User: The target is a LIM zinc-binding domain-containing protein from Acrobeloides nanus, possibly just one domain of it: MFCSGPTIRTCKICEDKIDVIDDKVMIEGHDLHKKCFTCAICDTQLKLGGCAEDKLLKRQFGLMYFCPTHMLLNRDQKLDLLKKRFPVLEHLD

The starting binder is this nanobody: QVQLQESGGGLVQAGGSLRLSCAASGSTFYIISVGWYRQAPGKEREQVAGIFGRTKKLYADSVKGRFTISRDNDTVYLQMNSLKPEDTAVYYCAAHLRSRETSAPSERYWGQGTQVTVSS

Folding the sequences together gives this model.
């Protein structure tokens, strides 16, 4: 069965289009470039079944995933490491 | 290799507006985050605004309601309205970028700065 019309897929992490030749990951209703499916703290490549979200950090900062090592940290530890990697997340309020 | 370029600075009267731009050279990077910083003579550099991803926008209290950060593809803007003499500073962008073409870790880059001068 063939769909008519163009389908444009956008990576939920970087918000750019996913070209038809790009490797893609689909997780929980989101499309991602495979290269964008990395740990938010250490940038290691993730696999389905080998990652986790933090619900409060997602609500606060948007979609992000953690590798098996970093998913074991508590929220404050994850946040401290995220701020070291992404200083833009420091309090502006 | 990668260079950020600020533009849009200049001299403006109090109450006026300016729009700063920050763009990365080349099209081979995804923008993860951009922060806008400013440094006045004799003062420490301070963050005034930031955007993480597309939707999480952060502002210093001193600029809330007057400054707006936005993003259009690979360019990030800082719209500065109701400018005050206290806003006079060199403004820098800093961006955390990921390569589209390699698996190298993402890195943070700074621009060279653009002068904003607000006269009374």
């Amino acid at each position: 069965m063939f769909c008519s019309g163009p389908t444009i897929r956008t990576c939920k992490i970087c918000e750019d289009k996913i070209d038809v030749i790009d490797d893609k990951v689909m997780i929980e209703g989101h499309d991602l470039h495979k290269k964008c499916f990395t740990c938010a703290i250490c940038d290691t490549q993730l696999k389905l079944g080998g990652c986790a979200e933090d619900k409060l950090l997602k609500r606060q900062f948007g979609l992000m995933y953690f590798c098996p090592t970093h998913m074991l940290l508590n929220r404050d530890q994850k946040l401290d490491l995220l701020k070291k990697r992404f200083p833009v997340l420091e309090h502006l309020d | 290799q990668v260079q950020l370029q600020e533009s849009g600075g200049g001299l403006v009267q109090a109450g006026g507006s300016l729009r700063l731009s920050c763009a990365a050279s080349g099209s081979t990077f995804y923008i993860i985050s951009v922060g806008w910083y400013r440094q006045a003579p004799g003062k420490e550099r301070e963050q005034v605004a930031g955007i993480f991803g597309r939707t999480k926008k952060l502002y210093a209290d001193s600029v809330k309601g007057r400054f707006t950060i936005s993003r259009d593809n690979d360019t990030v803007y800082l719209q500065m309205n109701s400018l005050k003499p206290e806003d006079t500073a060199v403004y820098y962008c800093a961006a955390h970028l990921r390569s589209r073409e390699t698996s190298a870790p993402s890195e943070r880059y700074w621009g060279q700065g653009t002068q904003v001068t607000v006269s009374s």

Where does it sit?

Advisor: It covers a hydrophobic target patch of Phe61, Met64, Phe86, Val88, Leu89 and Leu92, and also reaches Cys14, Cys36 and the acidic loop residues Glu15, Asp16 and Asp43. Numbering runs sequentially along each chain, without an antibody scheme. All structures and outcomes here are computed predictions, not experimental measurements.

User: The first trial pairs Y30R in CDR1 with F52L in CDR2. What happens?

Advisor: Binder Tyr30 rests on target Cys14 and Cys36, and binder Phe52 on target Phe61, Met64, Phe86, Val88 and Leu89. Computed binding goes down sharply, and no reliable pose emerges. Leucine may underfill the patch, or arginine may suit the cysteines poorly.

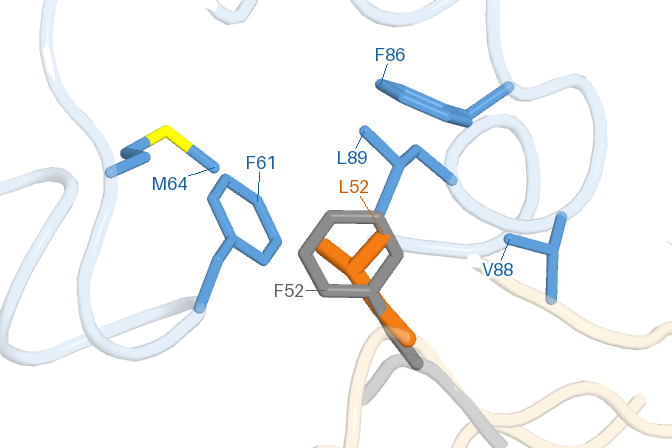
F52L beside target Phe61, Met64 and Phe86, with the old side chain gray, the new one orange and target residues blue. Throughout, dashed lines are the polar contacts of just the one model drawn; only those that persist from model to model count as bonds in the text.

User: What about L58V with R98K?

Advisor: Leu58 in CDR2 touches target Val88, Leu89 and Leu92; Arg98 in CDR3 forms a salt bridge with target Asp43, near the like-charged Arg85. The pair is predicted to be tolerated, without gain, and is not kept. Val58 reaches only target Leu92, while Lys98 preserves the bridge, possibly offsetting lost packing by easing repulsion.

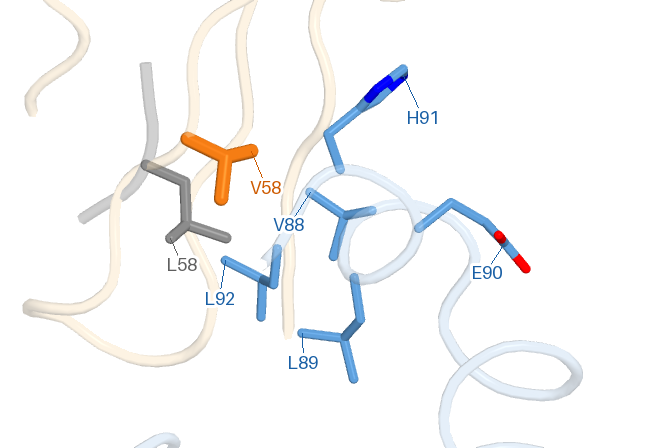
L58V near target Val88, Leu89 and Leu92.

User: And R54F in CDR2?

Advisor: Arg54 lies against target Glu15 and pairs with its charge. The mutation comes out level in the prediction and is set aside. Phe54 rests on target Cys14 and Glu15, so packing may substitute for the salt bridge.

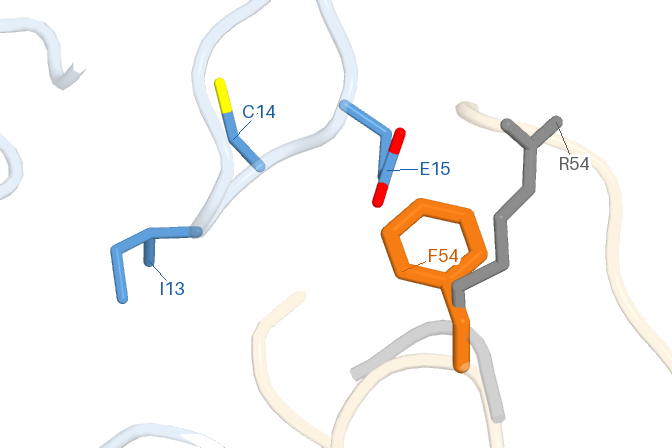
R54F beside target Ile13, Cys14 and Glu15.

User: How do Y30F and F52I fare together?

Advisor: Tyr30 covers the target's Cys14 and Cys36, and Phe52 its hydrophobic patch. This variant is expected to be a far weaker binder and cannot be placed confidently. Both trials replacing Phe52 suffer, suggesting its ring matters, but both also change Tyr30.

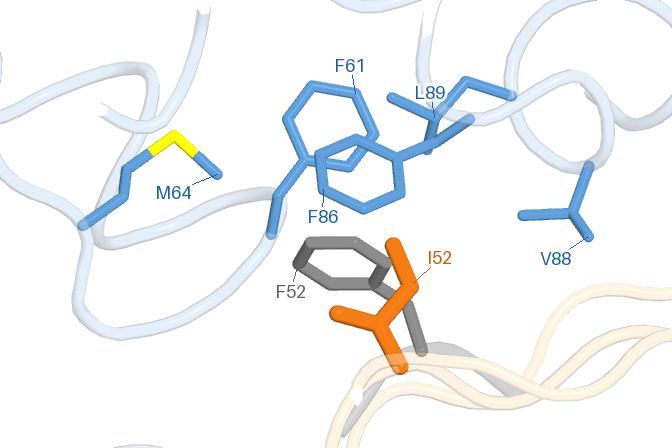
F52I among target Phe61, Met64, Phe86, Val88 and Leu89.

User: What does T28D do?

Advisor: Thr28 in CDR1 has no consistent target contact. Computed binding is essentially unchanged, so threonine stays. Aspartate finds no steady partner either, probably explaining the indifference.

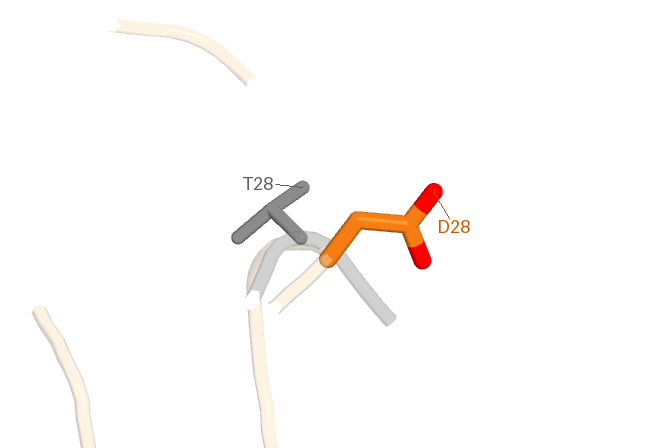
T28D, with no target residue close enough to draw.

User: What about R54P plus H96N?

Advisor: Arg54 pairs with target Glu15; His96 in CDR3 hydrogen-bonds to the target's Arg85 backbone and leans on its Phe86. The mutations are predicted to be tolerated but are not adopted. Pro54 still touches target Glu15, and Asn96 reproduces histidine's contacts, its amide apparently serving as the hydrogen-bond donor.

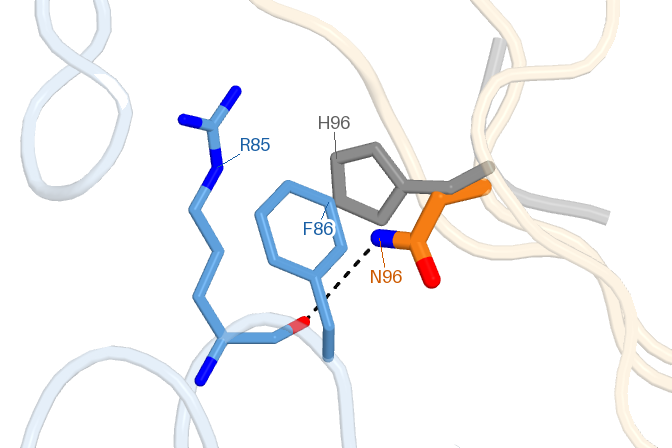
H96N beside target Arg85 and Phe86.

User: And T55N?

Advisor: Thr55 in CDR2 makes no lasting contact with the target. The variant is about as likely to bind, by the model, and is left behind. Asn55 also stays unengaged, so the polar swap presumably changes little.

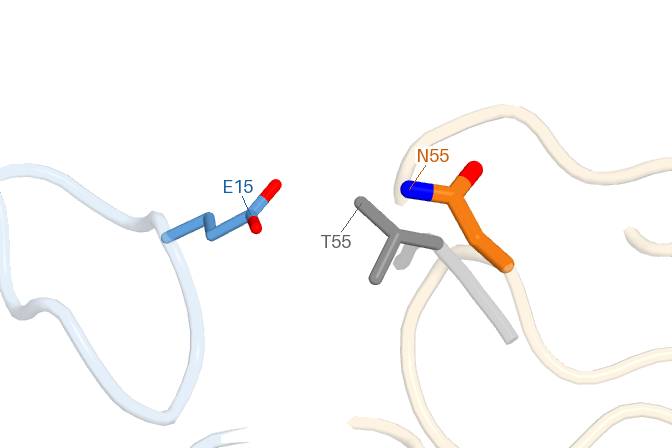
T55N with target Glu15 nearby.

User: What follows from I32F with R98L?

Advisor: Ile32 in CDR1 sits against target Phe86, and Arg98 bridges to target Asp43. The pair comes out far behind in the prediction, with no dependable pose. Phenylalanine may crowd the site, and leucine cannot form a salt bridge; either could be responsible.

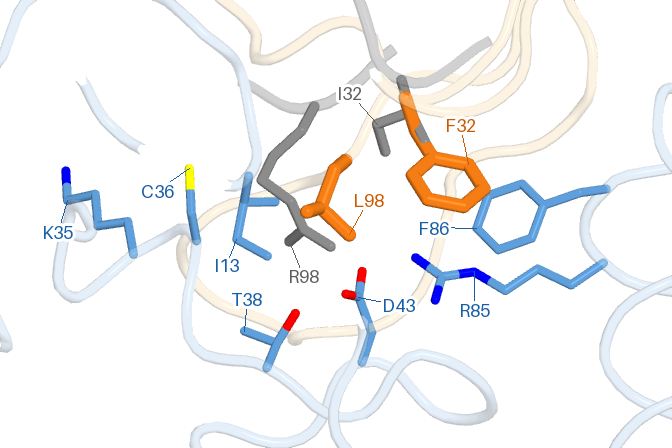
R98L and I32F, laid onto the earlier design's pose, near target Asp43, Arg85 and Phe86.

User: How about S33N?

Advisor: Ser33 in CDR1 only grazes target Phe86 and Val88. The mutation is predicted to be damaging. The pose becomes uncertain, so contacts offer no explanation, though there may be little room for a larger side chain.

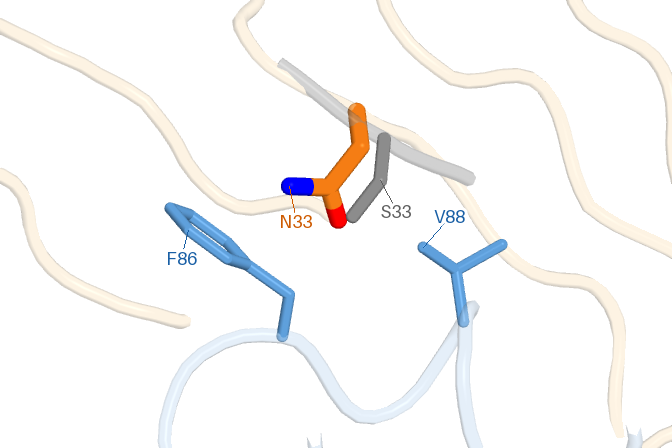
S33N beside target Phe86 and Val88.

User: What about L58V with R108Y?

Advisor: Leu58 meets target Val88, Leu89 and Leu92, while Arg108 in CDR3 lies on target Pro87. Computed binding holds steady, and neither mutation is kept. Val58 touches target His91 and Leu92, and Tyr108 retains the proline contact, which seems not to require a charge.

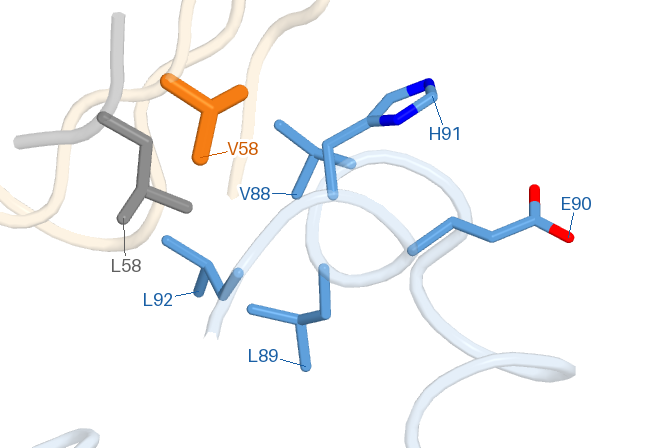
L58V along target Val88 through Leu92.

User: And I32L with R54Y?

Advisor: Ile32 contacts target Phe86, and Arg54 pairs with target Glu15. The prediction puts this variant level with the working design, which stays. Leu32 keeps the hydrophobic contact, while Tyr54 rests on target Glu15 and hydrogen-bonds to the Cys14 backbone, plausibly compensating for the lost bridge.

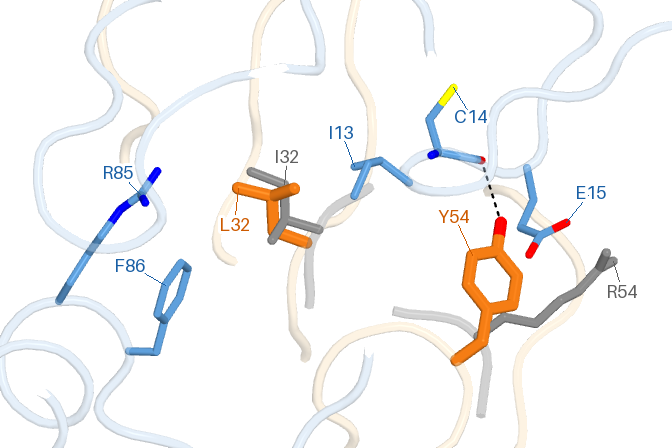
R54Y and I32L near target Cys14, Glu15 and Phe86.

User: What does I32T do alone?

Advisor: Ile32 presses against the ring of target Phe86. With threonine, the nanobody is less likely to bind, by the model. No trustworthy pose results; a smaller, more polar side chain probably covers that ring poorly.

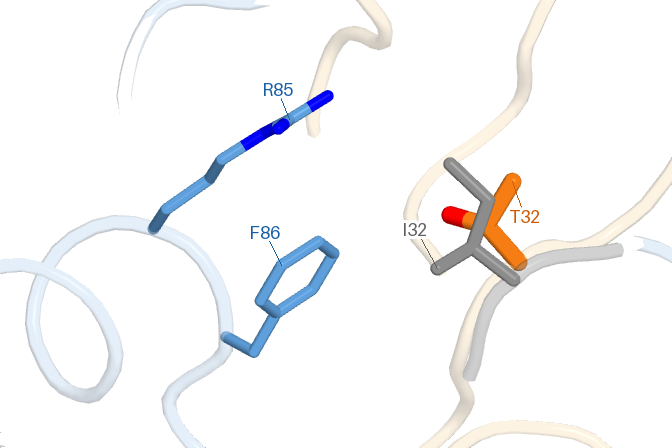
I32T beside target Arg85 and Phe86.

User: How about K56L with R98K?

Advisor: Lys56 in CDR2 touches target Gln60 and Phe61 and hydrogen-bonds to the Gln60 backbone; Arg98 bridges to target Asp43, near Arg85. The pair comes out ahead in the prediction and becomes the working design. Leu56 lies on target Phe61, Lys98 keeps the bridge, and binder Arg100 gains packing against target Asp16. Leucine plausibly suits its aromatic neighbor, and lysine may ease repulsion. R98K brings no gain alongside L58V, which hints at Leu56, but neither mutation is isolated.

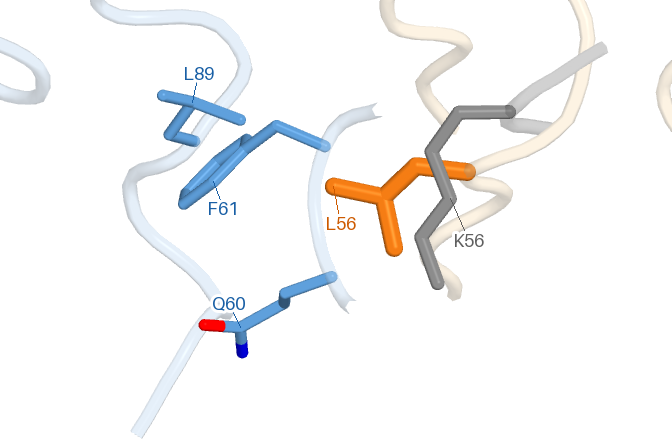
K56L near target Gln60, Phe61 and Leu89.

User: What do L58V and R108Y do on this background?

Advisor: Leu58 now touches target Leu89 and Leu92, and Arg108 still meets target Pro87. The pair is again predicted to be tolerated, without being adopted. Val58 contacts target His91 and Leu92, Tyr108 stays on the proline, and binder Ala60 reaches target His91, apparently an even exchange.

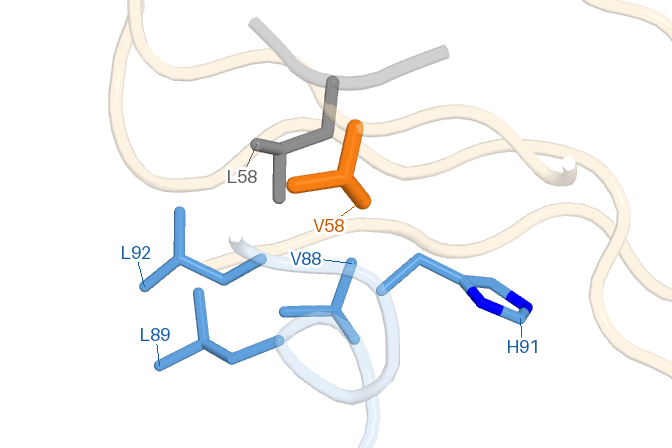
L58V beside target Leu89, His91 and Leu92.

User: And R100I in CDR3?

Advisor: Arg100 lies against target Asp16, forming a salt bridge, and makes a backbone hydrogen bond to target Lys35. Computed binding hardly moves, so arginine remains. Ile100 instead touches target Cys14; nonpolar packing may balance the lost polar contacts.

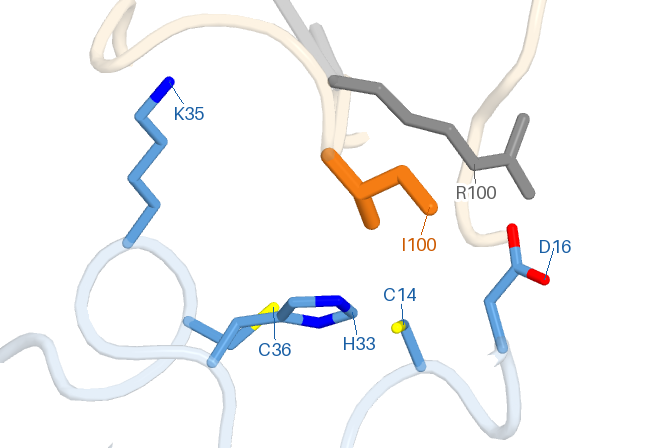
R100I near target Cys14, Asp16 and Lys35.

User: What about H96G?

Advisor: His96 engages the target's Arg85 backbone and Phe86 ring. The variant is expected to be a much weaker binder, and its placement is unreliable. Glycine has no side chain to make those contacts and may loosen the loop, whereas the tolerated asparagine preserves them.

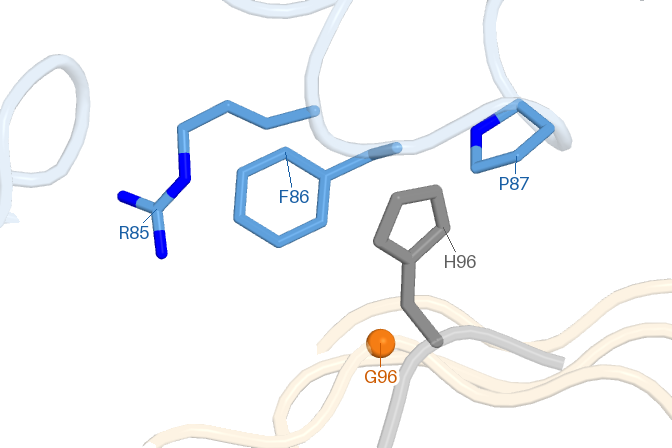
H96G beside target Arg85, Phe86 and Pro87.

User: What does R54F do in the current working design?

Advisor: Arg54 still holds its salt bridge to target Glu15. This time the mutation is predicted to be advantageous, and it is kept. Phe54 covers target Cys14 and Glu15, and binder framework Asn73 gains hydrogen bonds to the target's Glu15 backbone and Asp16. However, binder Asp74 approaches the like-charged Asp16, and binder Ser33 and Gln47 lose packing on target Val88 and His91, respectively. Since R54F is neutral on the starting design, the benefit may reflect a shift in seating that depends on the other mutations.

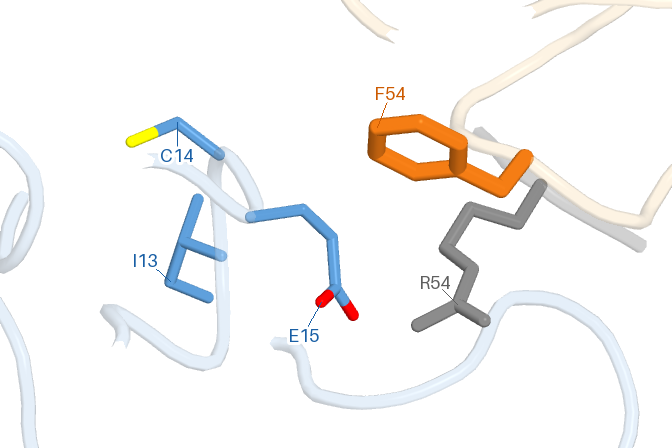
R54F with target Ile13, Cys14 and Glu15.

User: Which design is best overall?

Advisor: The one carrying R54F, K56L and R98K comes out far ahead of the start in the prediction, with moderate confidence in its modelled interface. Its sequence is: QVQLQESGGGLVQAGGSLRLSCAASGSTFYIISVGWYRQAPGKEREQVAGIFGFTLKLYADSVKGRFTISRDNDTVYLQMNSLKPEDTAVYYCAAHLKSRETSAPSERYWGQGTQVTVSS

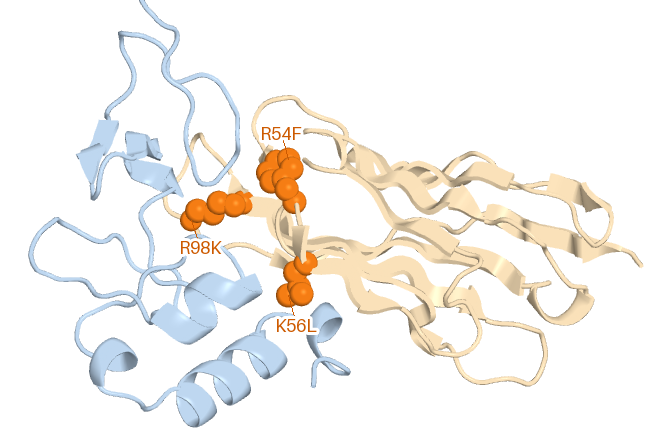
The final complex, with the target pale blue, the binder pale orange and the side chains changed by R54F, K56L and R98K as orange spheres.

User: What does this target want from a binder?

Advisor: The predictions favor covering the target's hydrophobic patch with binder Phe52, Leu56 and leucine or valine at 58, with isoleucine or leucine at 32 against target Phe86. They also favor histidine or asparagine at 96 to reach the target's Arg85 backbone, and a positive residue at 98 facing its Asp43. Near target Cys14, the best design keeps Tyr30 and adds Phe54, whose predicted benefit depends on context. Binder positions 28, 55, 100 and 108 accept the substitutions tried.

The predictions argue against threonine at 32, asparagine at 33 and especially glycine at 96. Replacing Tyr30 and Phe52 together, or combining I32F with R98L, is also strongly disfavored, though the blame within each pair remains unresolved.